Engineer: The target is subunit III of the cbb3-type cytochrome c oxidase from Reichenbachiella, possibly just one domain of it: MKPKLTNAIFLVALIISSACSRMTDEQQLEWARGQEVYIANCLSCHGADGKGLGGTYPSLTRTEITPDFTARTRYLIENGSPNAGGMWPISISKKETVEVINYIQNAWGNKADFETLQSSTQLSTN

The starting design is a 74-residue minibinder: SKEELRKEIKEVQEEIKDYMKRRIKAGKVSPNVLKQYFRVQEKSKEFSKKDDEKQLKDLKKFLKDYLEALKLLP

Predicted starting complex, target first:
């Protein structure tokens, strides 16, 4: 197989991404869909960099993503926070919830294994 | 200066408003995006009254980033 001219540029970009990236191509697509969900539903409070807005909206960045963070994030998306004039429930599908969690947990220096719709459901029952 | 920052913040707020008006007229704004837009406009007005230059710089960056992110939506 001979690489096309555009393939050479594309392959260099992909190799650099793959060498620095922990995500498969399918995960990168899911992450990008999660970004759209984030922009439409979350960014207005938490910011494009996930750092919130000085003392008003909390940061979503973490040195380590724990299962407690993941569970809390899913809870807040689905139910909101009744305290503190806080977060409203976000009206999005279960698929979009998983997608936005995977975006949040793997953006801005955050690192976590990808949740799946099935694994999120089974984890809540397990 | 703080006065210059407040002027720049108002300019960004107007850019966001103009962009969103065009998107609304085109029927391309979901109810969630519209609700978040009104929240941004309300909170940015409150925050722009801060008497702290760092907080005003943070608000300006927040709003500029918000506008650029809105452009990524389909």
């Amino acid at each position: 197989m001979k690489p096309k001219l555009t393939n050479a540029i594309f392959l260099v970009a992909l190799i650099i991404s793959s060498a620095c990236s922990r995500m498969t191509d399918e995960q990168q697509l899911e992450w990008a869909r999660g970004q759209e969900v984030y922009i439409a539903n979350c960014l207005s409070c938490h910011g494009a960099d996930g750092k919130g807005l000085g003392g008003t909206y909390p940061s979503l960045t973490r040195t380590e993503i724990t299962p407690d963070f993941t569970a809390r994030t899913r809870y807040l998306i689905e139910n909101g926070s009744p305290n503190a004039g806080g977060m409203w429930p976000i009206s999005i599908s279960k698929k979009e919830t998983v997608e936005v969690i995977n975006y949040i947990q793997n953006a801005w220096g955050n690192k976590a294994d990808f949740e799946t719709l099935q694994s999120s459901t089974q984890l809540s029952t397990n | 200066s703080k006065e210059e920052l407040r002027k720049e913040i108002k300019e960004v707020q107007e850019e966001i408003k103009d962009y969103m008006k065009r998107r609304i007229k085109a029927g391309k704004v979901s109810p969630n995006v519209l609700k978040q837009y009104f929240r941004v406009q309300e909170k940015s007005k409150e925050f722009s009254k801060k008497d702290d230059e760092k907080q005003l710089k943070d608000l300006k960056k927040f709003l500029k980033d918000y506008l650029e992110a809105l452009k990524l939506l389909p």

How does it sit?

Analyst: The structures and outcomes here are all computed predictions, with no binding measured. From binder helix 2, N32 hydrogen-bonds to target N41 and S91, and Q36 to target N41 and S44. Binder V33, R39, V40, K43 and F47 meet target A40, C45, S44, Y57 and L53, respectively. On helix 3, F62 lies against target S44, C45, G47 and L53, Y66 covers target L43 and S44, and K61 forms a salt bridge with target D49. Binder A69, L72 and L73 gather around target I39. This is the template until a mutant beats it and takes its place.

Engineer: N32Y/D58I: keep or toss, binding-wise?

Analyst: Toss; predicted binding worsens. Binder N32 hydrogen-bonds to target N41 and the S91 backbone, while D58 on helix 3 only grazes target L53. The mutant has no reliable placement. Losing the asparagine's bonds is a plausible cause, but the substitutions cannot be judged separately.

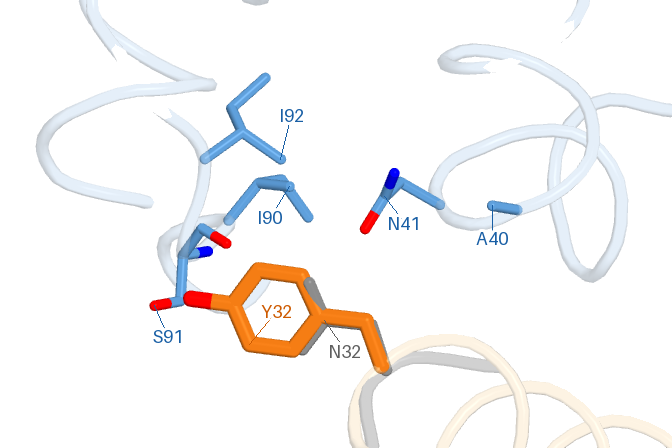
N32Y overlaid on the template's pose, with the old side chain gray, the new one orange, and target residues including N41 and S91 blue. Throughout, dashed lines are the polar contacts of just the one model drawn; a bond that most other predictions lack is treated as absent in the text.

Engineer: Consider Q36I. Does it raise, lower, or preserve binding?

Analyst: It lowers predicted binding, and no dependable pose emerges. Isoleucine's side chain cannot replace glutamine's hydrogen bonds to target S44 and the N41 backbone, which suggests this spot on helix 2 needs a polar group.

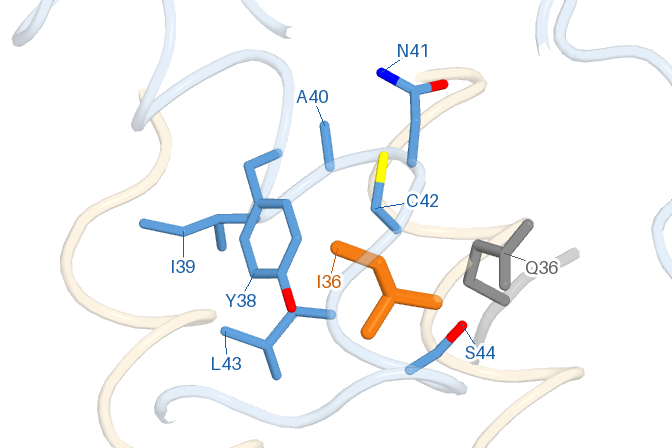
Q36I overlaid on the template's pose, near target A40, N41 and S44.

Engineer: Classify the effect of L73F on binding as increased, decreased, or unchanged.

Analyst: Decreased, in the prediction. Binder L73, in the loop after helix 3, rests on target I39. A rigid aromatic ring may fit there less easily than leucine, though the mutant's position is too uncertain to tell.

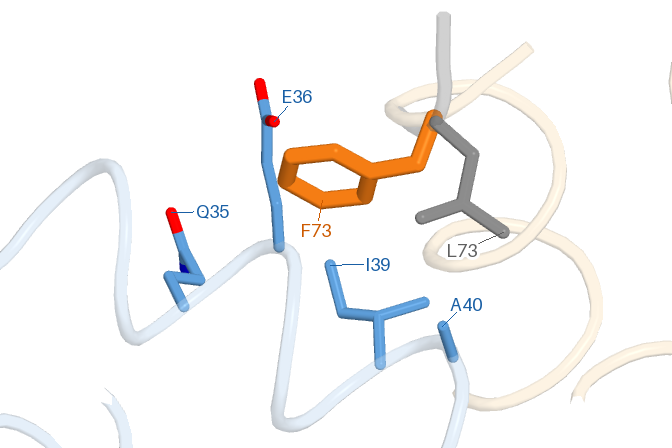
L73F overlaid on the template's pose, near target E36 and I39.

Engineer: Does Q36N improve binding, or is it a liability?

Analyst: It improves predicted binding greatly, and this mutant becomes the template. Asparagine keeps the amide but is a carbon shorter. It trades glutamine's hydrogen bonds to target N41 and S44 for one to the A40 backbone, still touching S44, while binder A69 leaves target I39. Given the isoleucine result, the site seems to favor a hydrogen-bonding group with a short reach.

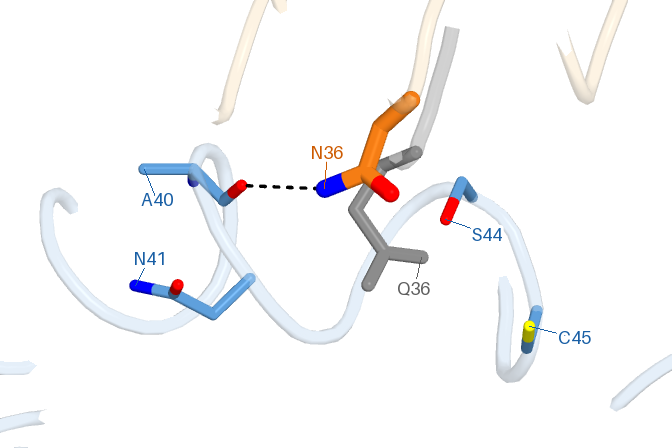
Q36N with target A40, N41, S44 and C45.

Engineer: D51Y: keep or toss?

Analyst: Toss; modelled binding worsens. Binder D51 sits in a loop with no lasting target contact. Tyrosine reaches target L53 and hydrogen-bonds to T56, and binder F47, F62 and A69 gain contacts too. These additions do not explain the decline.

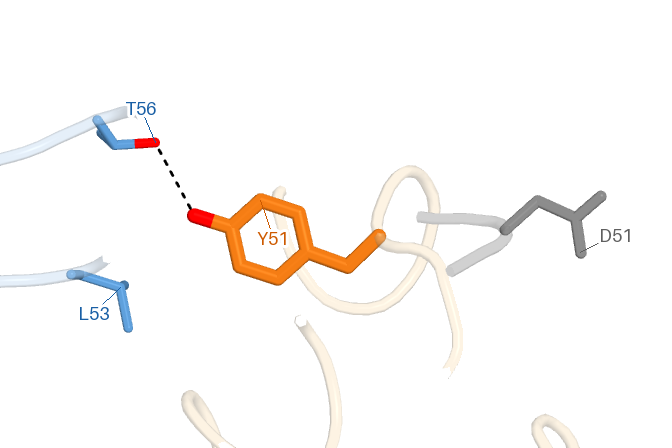
D51Y near target L53 and T56, with the template overlaid on the mutant's pose.

Engineer: Consider F62H. Does it raise, lower, or preserve binding?

Analyst: It sharply lowers predicted binding. Binder F62 lies against target C45, G47 and L53. Histidine keeps C45 and L53 and hydrogen-bonds to the S44 backbone, but loses G47. Elsewhere, binder N36 leaves target S44 and K35 meets target W88. The new bond apparently cannot make up for a smaller, more polar ring.

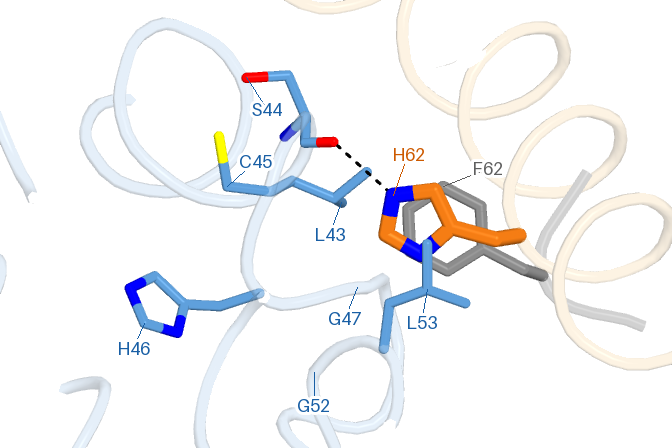
F62H with target S44, C45, G47 and L53.

Engineer: How would you classify binding with L72Y: increased, decreased, or unchanged?

Analyst: Greatly decreased, as computed. Leucine, late in helix 3, touches target I39. Tyrosine keeps that and adds target Q35, while binder F62, D65 and A69 also gain contacts. Nothing in those changes accounts for the drop.

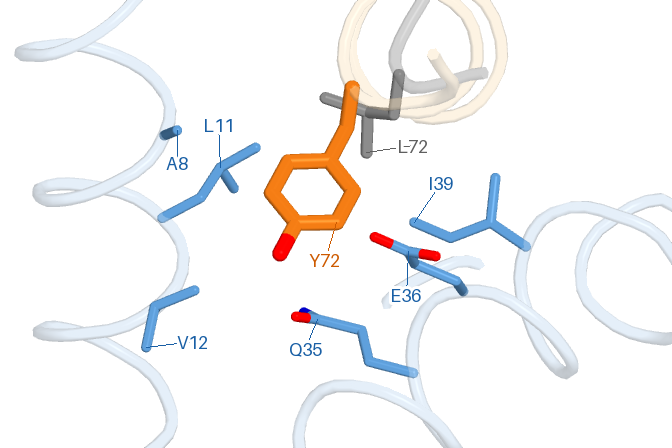
L72Y with target Q35, E36 and I39.

Engineer: Does K10E/A69M improve binding, or is it a liability?

Analyst: Neither; predicted binding is about the same, so the template stays. Binder position 10, on helix 1, makes no stable target contact with either charge. On helix 3, alanine touches only target L43, whereas methionine also reaches I39 and A48. Both substitutions could be neutral, or their effects could cancel.

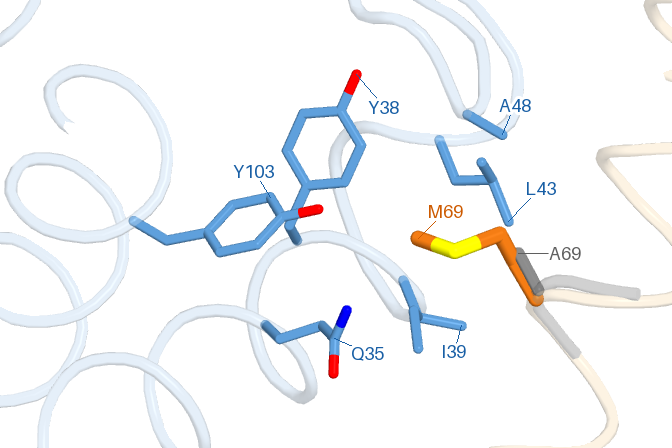
A69M with target I39, L43 and A48.

Engineer: F62L: keep or toss, binding-wise?

Analyst: Toss; predicted binding is far worse. Leucine retains target L53 but gives up C45 and G47, and binder N36 loses touch with target S44. New contacts from binder D65 and A69 do not rescue it. Being hydrophobic seems insufficient here; the broad, flat ring probably matters for covering this target loop.

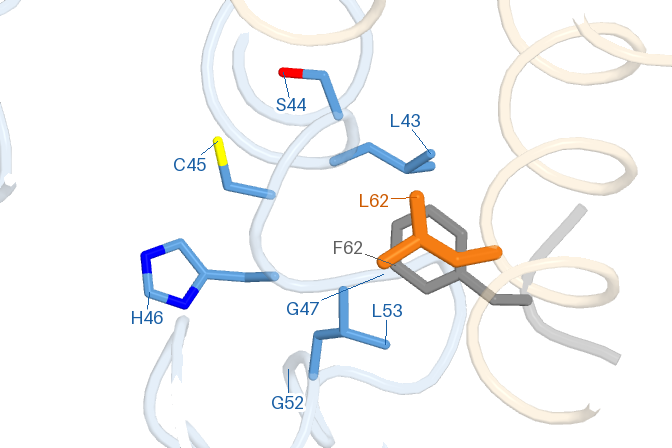
F62L with target C45, G47 and L53.

Engineer: Consider L73F again, now alongside N36. Does it raise, lower, or preserve binding?

Analyst: It lowers modelled binding severely. In this template binder L73 lies against target E36 and I39, and phenylalanine again leaves no trustworthy pose. That strengthens the inference that the smaller aliphatic side chain suits this edge of the site.

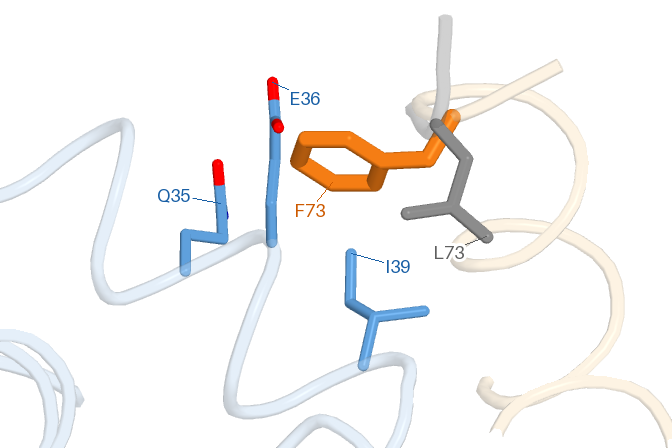
L73F overlaid on the template's pose, near target Q35, E36 and I39.

Engineer: Classify the effect of V40L/F47R as increased, decreased, or unchanged binding.

Analyst: Increased, by prediction, and both helix 2 substitutions enter the template. Leucine only brushes target S44, where valine sat more snugly. Arginine keeps phenylalanine's contact with target L53, as its long hydrocarbon stem allows. Binder F62, D65 and A69 gain target S44, A48 and I39, respectively, while N36 loses target S44 and K61 loses its salt bridge. Helix 3 may settle better, but neither substitution can take the credit alone.

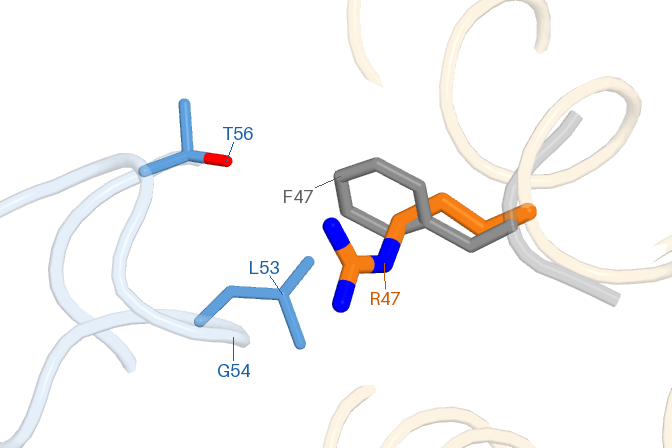
F47R with target L53, G54 and T56.

Engineer: Does F62H improve binding on this template, or is it a liability?

Analyst: It's a major predicted liability. Histidine again bonds to the target S44 backbone and touches C45 and L53, but loses phenylalanine's contact with G47. Glycine has no side chain, so its exposed backbone may be best covered by the larger ring.

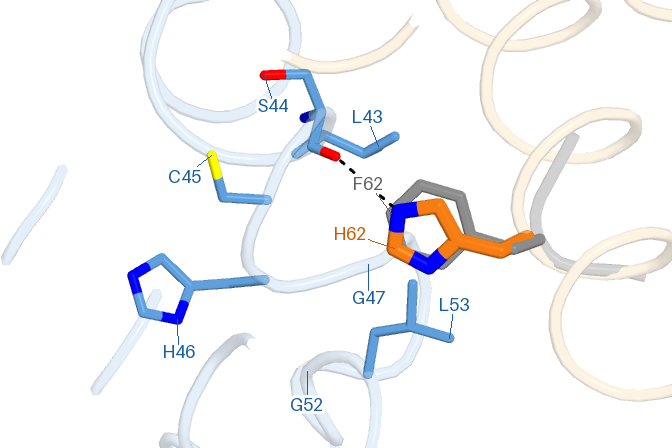
F62H with target S44, C45, G47 and L53.

Engineer: K43N: keep or toss?

Analyst: Toss; computed binding falls steeply. Binder K43, on helix 2, leans on target Y57. Lysine's long chain can lie along an aromatic ring, and asparagine may be too short, but there is no credible mutant pose to confirm that.

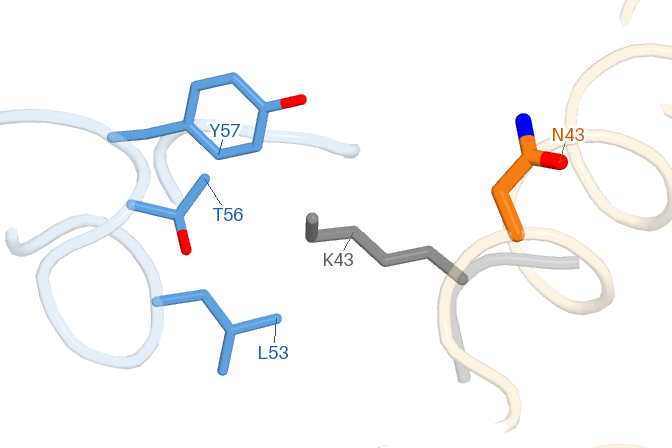
K43N overlaid on the template's pose, near target L53, T56 and Y57.

Engineer: Consider A69M alone. Does it raise, lower, or preserve binding?

Analyst: It raises predicted binding and joins the template. Alanine touches target I39 and L43; methionine keeps both and extends to Q35, Y38, A48 and Y103, suggesting that its flexible, nonpolar chain fills a hollow. Binder F62 gains target G52, while D65 and L72 lose target A48 and I39. The earlier neutral result involved K10E and lacked V40L/F47R, so either difference could matter.

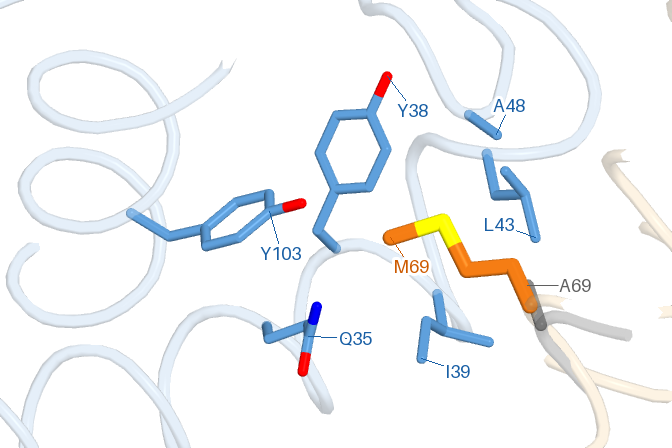
A69M with target Q35, Y38, I39, L43, A48 and Y103.

Engineer: Does R39E/K43R improve binding, or is it a liability?

Analyst: It's a severe liability in the prediction, with no reliable placement. In the template these helix 2 residues make only glancing contacts, R39 with target W88 and K43 with target C45 and Y57. Charge reversal or arginine's bulkier tip might be responsible, but such light contacts explain little.

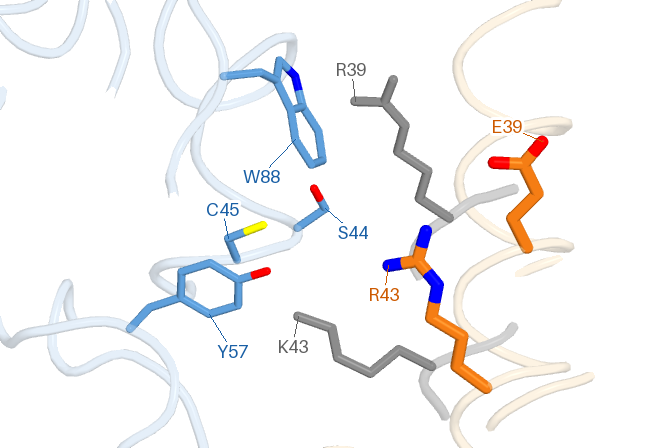
R39E/K43R overlaid on the template's pose, near target C45, Y57 and W88.

Engineer: Classify the effect of L40A/F62M on binding as increased, decreased, or unchanged.

Analyst: Strongly decreased, as modelled, and the binder shifts. Its position 40 swaps a faint contact with target S44 for contact with Y57. Methionine keeps target S44 and G47 and adds L43, but loses C45, G52 and L53. Binder V29 and S30 find new contacts, while V33 leaves target A40 and N32 and N36 lose their hydrogen bonds. Removing the ring is a likely cause, though L40A may contribute.

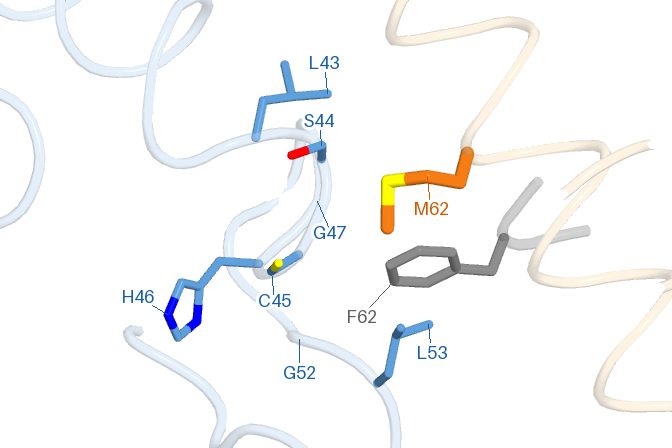
F62M with target L43, S44, C45, G47, G52 and L53.

Engineer: Which design comes out best?

Analyst: The one carrying Q36N/V40L/F47R/A69M. Its interface is confidently modelled, and it is predicted to bind far better than the start: SKEELRKEIKEVQEEIKDYMKRRIKAGKVSPNVLKNYFRLQEKSKERSKKDDEKQLKDLKKFLKDYLEMLKLLP

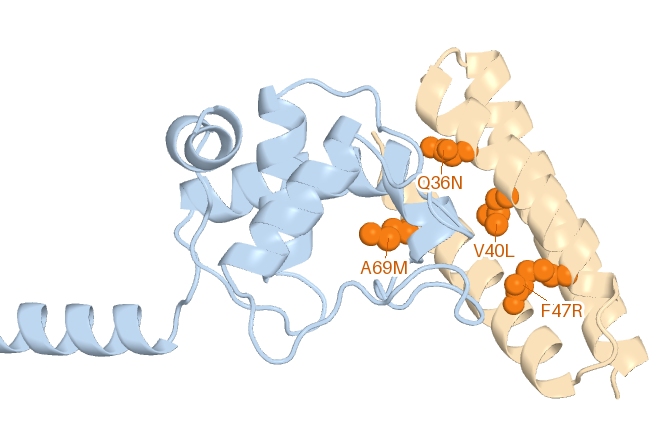
The final complex, with the target pale blue, the binder pale orange, and the Q36N/V40L/F47R/A69M side chains as orange spheres.

Engineer: What does this target want from a binder?

Analyst: The predictions favor short amides on helix 2, with binder N32 bonding to target N41 and N36 to the target A40 backbone, beside a nonpolar V33. On helix 3 they favor phenylalanine at 62 against target S44, C45, G47, G52 and L53, and, in this background, methionine at 69 reaching toward target Y38 and Y103. Binder Y66, never varied, covers target L43 and S44, while L73 lies on target E36 and I39, with P74 also touching E36. Binder L40 and R47 are supported only as a pair.

They disfavor isoleucine at binder position 36, histidine or leucine at 62, tyrosine at 51 or 72, phenylalanine at 73, asparagine at 43, and R39E/K43R together. Extra contacts alone do not reliably improve predicted binding; side-chain length and shape appear to count for more.